# Side-chain substitutions in a nanobody against a Bacillales PAS domain

A helical proline, its ring a small nonpolar surface for other side chains to rest on, marks this site on a PAS domain-containing protein from Bacillales. The structures and binding outcomes here were all computed, and none was measured.

Target: MVDIKLTCVPLRSGEQTIGGLVTLERLERPMHIISVFSTDGVFTYISPTVTPLLGYLPEEVIGKPSAAFNHPDEIMQLVEFRGLSYIERDSVRFIGRVRHKNGEYRLYETTSEYVRDESGEIVQTICIGRDITGLRQAEGR

Starting nanobody: QVQLVESGGGLVQAGGSLRLSCAASGFTDSDHSGYWYRQAPGKEREWVAAINGDSDLEEYADSVKGRFTISRDNAKNTVYLQMNSLKPEDTAVYYCYVVDTGEYWGQGTQVTVSA

Computed backbone of the complex, before any changes:
Amino acid sequence: MVDIKLTCVPLRSGEQTIGGLVTLERLERPMHIISVFSTDGVFTYISPTVTPLLGYLPEEVIGKPSAAFNHPDEIMQLVEFRGLSYIERDSVRFIGRVRHKNGEYRLYETTSEYVRDESGEIVQTICIGRDITGLRQAEGR
Amino acid sequence: QVQLVESGGGLVQAGGSLRLSCAASGFTDSDHSGYWYRQAPGKEREWVAAINGDSDLEEYADSVKGRFTISRDNAKNTVYLQMNSLKPEDTAVYYCYVVDTGEYWGQGTQVTVSA
Repeated sequence: MVDIKLTCVPLRSGEQTIGGLVTLERLERPMHIISVFSTDGVFTYISPTVTPLLGYLPEEVIGKPSAAFNHPDEIMQLVEFRGLSYIERDSVRFIGRVRHKNGEYRLYETTSEYVRDESGEIVQTICIGRDITGLRQAEGR
Repeated sequence: QVQLVESGGGLVQAGGSLRLSCAASGFTDSDHSGYWYRQAPGKEREWVAAINGDSDLEEYADSVKGRFTISRDNAKNTVYLQMNSLKPEDTAVYYCYVVDTGEYWGQGTQVTVSA
């Protein structure tokens, strides 16, 4: 028997709701972290799976930039990566180290999709991240 | 408003030492992480050291491990970088960087290591 969590997150342009995100997640074996970023690059939503996976409560994450949780050596690359987001792309993928609350780093593959308003301007970014530390260790001899 | 003021740079002979300071204002006294980056002429800015505001975790780039030590004094809201056994390759502008609810950079301080 598998417990499943359904999460609904409104997608907004300013104060206007333009859609919704619905996720289904297994509670016993969390696999992914779902997050949403504002145009300022701060977390506006993060799924409860962040707690079993990285040790943070969601409220410790909301309102902070992603740089607060990335390995310092990768921050400059991340800034460049975000700067490219104003170029017309549907989605992008980034692989980087994310710091667990206990101080250990986990390698995460994060796929980001842009939410655009009617004029085509990016108003939010939806991210799905998964821990690939085990896969990368098996591959990267 | 948030301000970062770096000091302690200068000219030193190889094998010498310097201590950089980054005094922060406009923050609360907790939760922010402190970082040092450097940029040598003609190169991209690179990370040097980090200290986490929530723990005692200190991290260093491989090129400076064993020679540099990052620390903080919460009472002064200041992050330090102790730089020992300096090499000409350490010559760069050193930048303080702080993250809490935003990302903030200092103005930079020049470190020059002569052979």

Numbering runs sequentially along each chain, without an antibody scheme.

At the start, the nanobody's Tyr35, Trp47 and Ala50 lay against that proline, target Pro72, and its Tyr37 hydrogen-bonded to the proline's backbone. Nanobody Arg45 and Trp105 covered target Met76. Each variant was built on, and compared with, the best design so far, called the template. All substitutions were in the nanobody.

## D54M

Asp54 in CDR2 had no consistent contact with the target. With methionine there, the nanobody was predicted to bind better, and D54M entered the template. Met54 made no consistent contact either, so the contacts did not explain the gain.

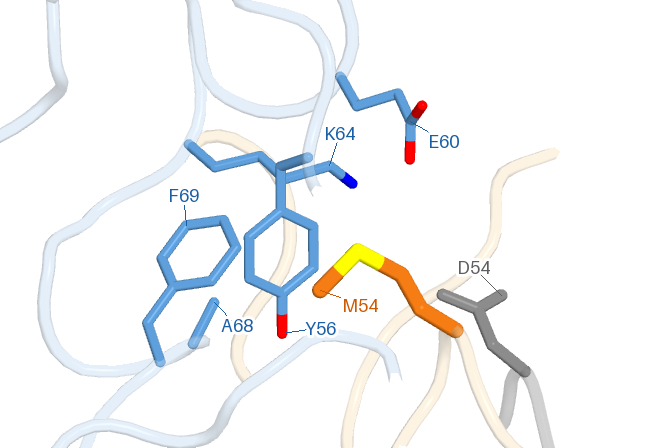
D54M near target Tyr56, Glu60, Lys64 and Phe69, with the old side chain gray, the new one orange and target residues blue. The close-ups each come from a single predicted structure, whose polar contacts are dashed; a bond that most other predictions lack is treated as absent in the text.

## Y35F and G102I

Tyr35 in CDR1 rested on target Pro72 and Ile75, while Gly102 in CDR3 grazed target Pro65. Predicted affinity was far lower, and the template was kept. No reliable pose emerged, leaving open whether the lost hydroxyl, the added bulk or both were responsible.

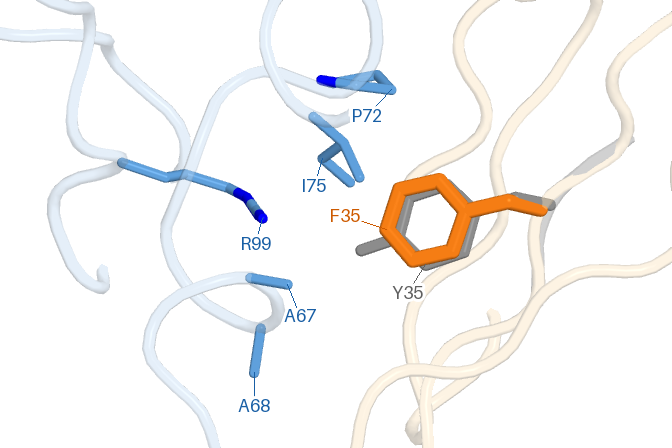
Y35F laid onto the template's pose, with target Ala68, Pro72 and Ile75.

## G102S

This variant changed only the glycine beside target Pro65. It scored far below the template and could not be placed with confidence. Since even a small side chain was costly, the loop may need the tight spacing or backbone angles that glycine allows.

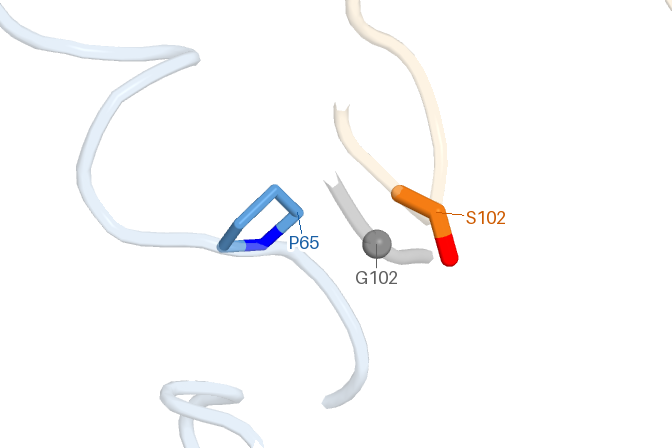
G102S beside target Pro65.

## Y97G

Tyr97 in CDR3 packed against target Ile75. Removing its side chain was predicted to weaken binding greatly. There was no dependable pose, but glycine would probably leave the nonpolar isoleucine uncovered and might also loosen the base of the loop.

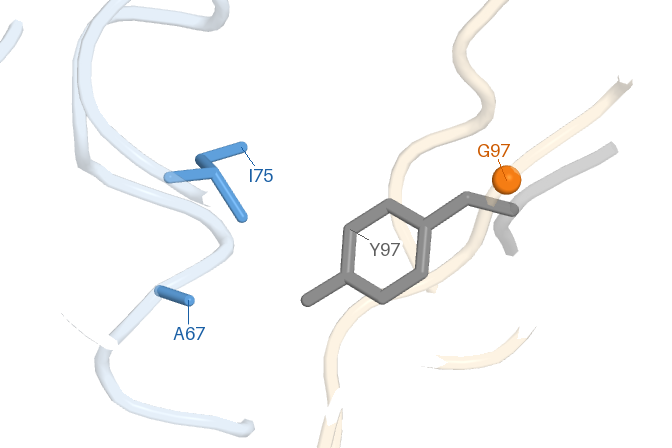
Y97G with target Ala67 and Ile75.

## Y35Q and E103R

Tyr35 covered target Pro72 and Ile75. Glu103 in CDR3 lay against target Pro65 and Ala67 and formed a salt bridge with target Arg82. The modelled interface deteriorated severely, with no trustworthy pose. Arginine facing Arg82 could be repulsive, and glutamine lacks a ring to cover the proline, but the two effects were not separated.

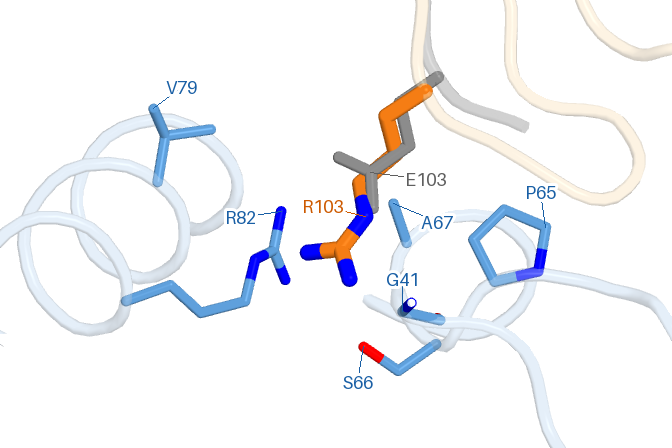
E103R laid onto the template's pose, with target Pro65, Ala67, Val79 and Arg82.

## N52A and G102E

Asn52 in CDR2 only brushed target Arg99, as Gly102 did target Pro65. The pair was predicted to bind far worse and yielded no convincing pose. Given the result with serine, losing the glycine may have been enough, so little could be learned about Ala52.

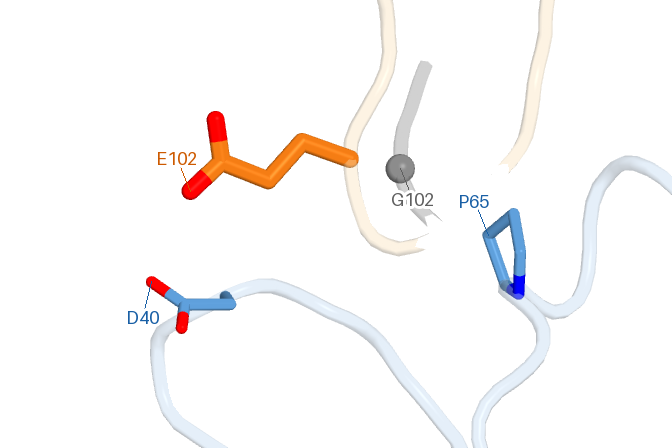
G102E laid onto the template's pose, with target Asp40 and Pro65.

## V99L and G102S

Val99 in CDR3 sat against target Pro65, Ala67 and Ala68, and Gly102 just reached Pro65. This variant fell far below the template in predicted affinity, and its placement was uncertain. G102S had done the same alone, so leucine offered no rescue, though its own effect remained unknown.

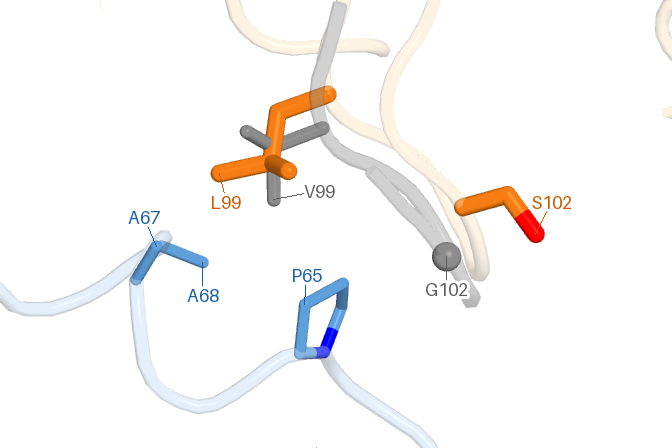
V99L and G102S with target Pro65, Ala67 and Ala68.

## N52F

Here Asn52, in marginal contact with target Arg99, became phenylalanine. The substitution was predicted to strengthen binding and joined D54M in the template. Phe52 packed against target Pro72 and Arg99, and nanobody Asp31 gained a salt bridge to target Lys64. The ring probably filled space that asparagine could not, and aromatic faces suit both proline and arginine.

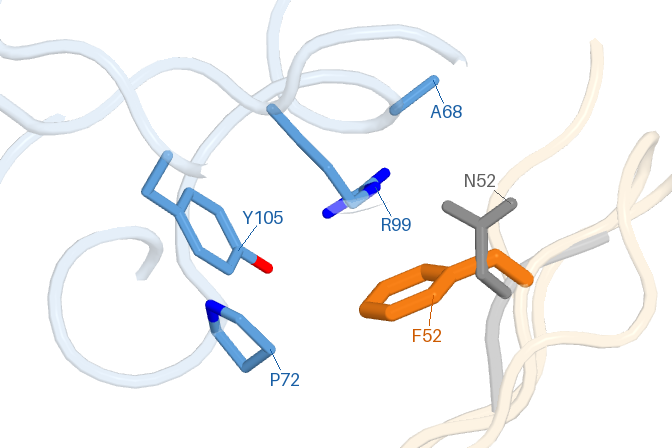
N52F with target Ala68, Pro72, Arg99 and Tyr105.

## Y35E and L57F

Tyr35 lay on target Pro72 and Ile75, while Leu57 in CDR2 skimmed target Asn102 and Gly103. Together the substitutions lowered predicted affinity sharply and left no credible pose. Burying a carboxylate against nonpolar residues is usually expensive, although the bulkier Phe57 may have contributed.

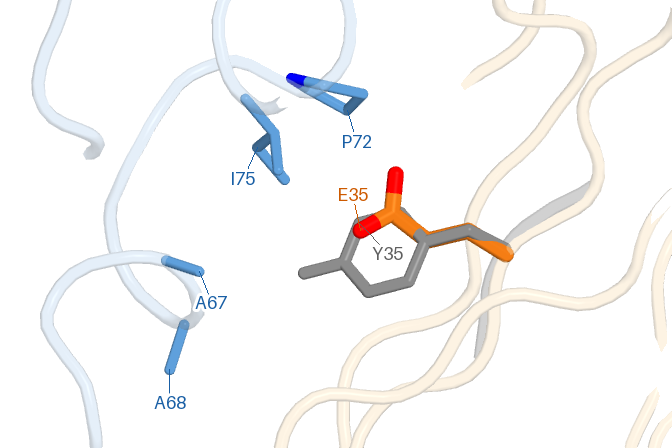
Y35E laid onto the template's pose, with target Ala68, Pro72 and Ile75.

## Y97N

Tyr97, the partner of target Ile75, was replaced by asparagine. The nanobody was predicted to bind much worse. Asn97 made no lasting contact, and the rest of CDR3 changed its fit: Val99 lost target Pro65 and Ala68, Glu103 lost Pro65, and Asp100 picked up Ala68. Like glycine, asparagine seemed to offer too little nonpolar reach for Ile75.

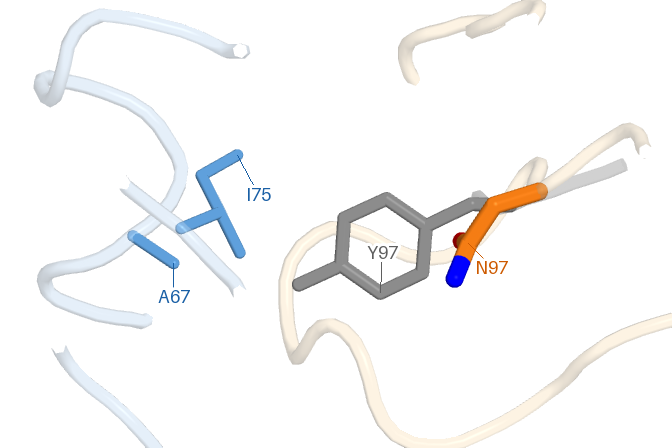
Y97N with target Ala67 and Ile75.

## E59R

Glu59 in CDR2 packed against target Tyr105 and hydrogen-bonded to it. With its charge reversed, the variant scored far below the template. No pose was reliable, but arginine cannot accept a hydrogen bond as glutamate does, and it may also have been repelled by target Arg99.

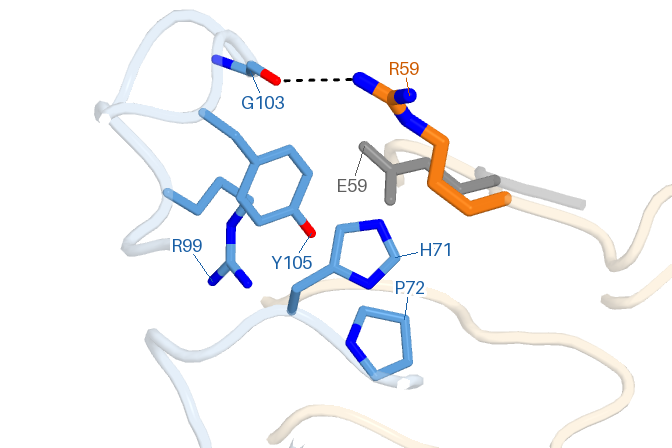
E59R with target His71, Pro72, Arg99 and Tyr105.

## L57I and T101V

Leu57 skimmed target Asn102 and Gly103, and Thr101 in CDR3 lightly touched target Val42, Gly63 and Pro65. The modelled interface deteriorated markedly. Ile57 grazed only Gly103, Val101 grazed target Asp40 and Val42, and nanobody Glu103 lost its packing on Pro65 and Ala67. That suggested a displaced CDR3, though neither substitution was tested alone.

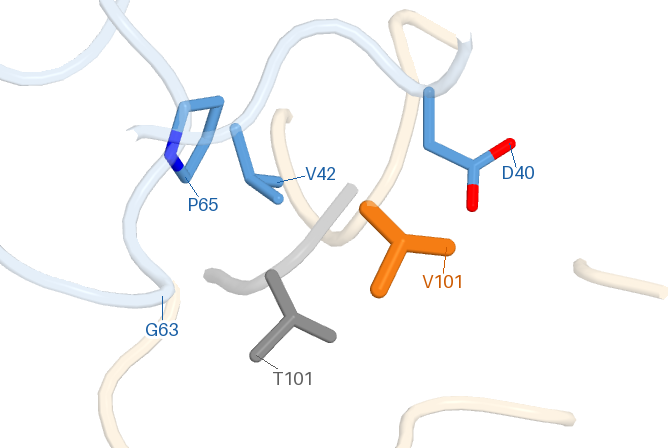
T101V with target Asp40, Val42, Gly63 and Pro65.

## G102V

Gly102, at the edge of target Pro65, was changed to valine. Predicted affinity was much lower, and the D54M/N52F template stayed. Val102 found no consistent partner, while neighboring Glu103 came away from target Pro65 and Ala67. As with serine, a side chain here probably disturbed the loop's shape.

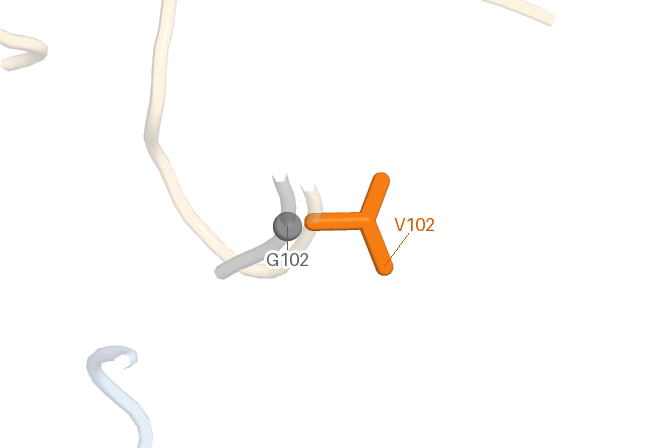
G102V, with no target residue close enough to be drawn.

## S33N and Y97M

Ser33 in CDR1 had no regular target contact, and Tyr97 packed on target Ile75. This variant was predicted to bind better and became the template. Asn33 hydrogen-bonded to the backbone of target Ala68 and Met97 kept the Ile75 contact, although Phe52 lost target Pro72 and Glu103 lost target Pro65.

Methionine apparently supplied the nonpolar reach that glycine and asparagine lacked at position 97. The gain could have come from either substitution or both.

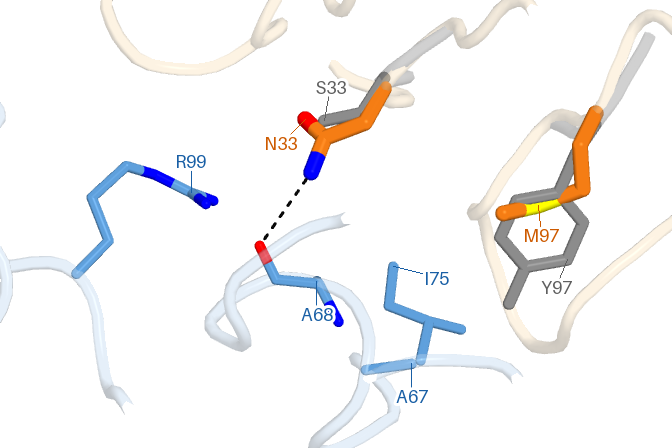
Y97M and S33N with target Ala67, Ala68, Ile75 and Arg99.

## S55T and D100T

Ser55 in CDR2 brushed target Lys101, and Asp100 in CDR3 brushed target Gly63, Lys64 and Pro65. The modelled interface improved, and both threonines were retained. They made the same light contacts as before, while nanobody Met54 lost a contact it had acquired with target Phe69. Nothing in these contacts accounted for the gain.

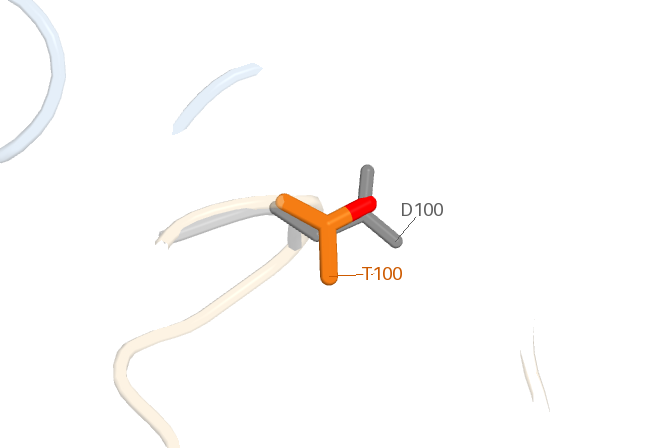
D100T, with no target residue near enough to be shown.

## The resulting nanobody

The best design carried S33N, N52F, D54M, S55T, Y97M and D100T. It was predicted to bind far better than the starting nanobody, with a confidently modelled interface.

Final sequence: QVQLVESGGGLVQAGGSLRLSCAASGFTDSDHNGYWYRQAPGKEREWVAAIFGMTDLEEYADSVKGRFTISRDNAKNTVYLQMNSLKPEDTAVYYCMVVTTGEYWGQGTQVTVSA

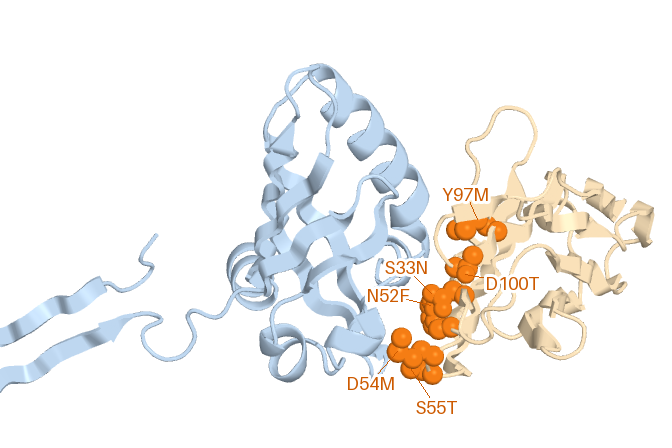
The final complex, with the target pale blue, the nanobody pale orange and side chains that differ from the start as orange spheres.

## What the predictions favor at this site

The predictions favor aromatic and nonpolar cover for the target's helical patch of Pro72, Ile75 and Met76. Nanobody Tyr35, Tyr37 and Trp47 surrounded the proline, with Tyr37 bonding to its backbone, while Arg45 and Trp105 covered Met76. Position 97 appeared to need a large hydrophobic side chain, tyrosine or methionine, to reach Ile75.

Around that patch, they favor a phenylalanine at nanobody position 52 against target Arg99, and a methionine at 54, which ended up against target Tyr56, Glu60 and Lys64. Nanobody Val99 covered target Pro65 and Ala68. The polar links ran from nanobody Asp31 to target Lys64, Asn33 to the Ala68 backbone, Glu59 to Tyr105, and Glu103 to Arg82.

The clearest things to avoid in the nanobody are a side chain at Gly102, a small or short polar residue at 97, and arginine at 59. Keeping Tyr35, Glu103, Leu57 and Thr101 is also prudent, although they were changed only in paired substitutions, so their individual importance remains uncertain.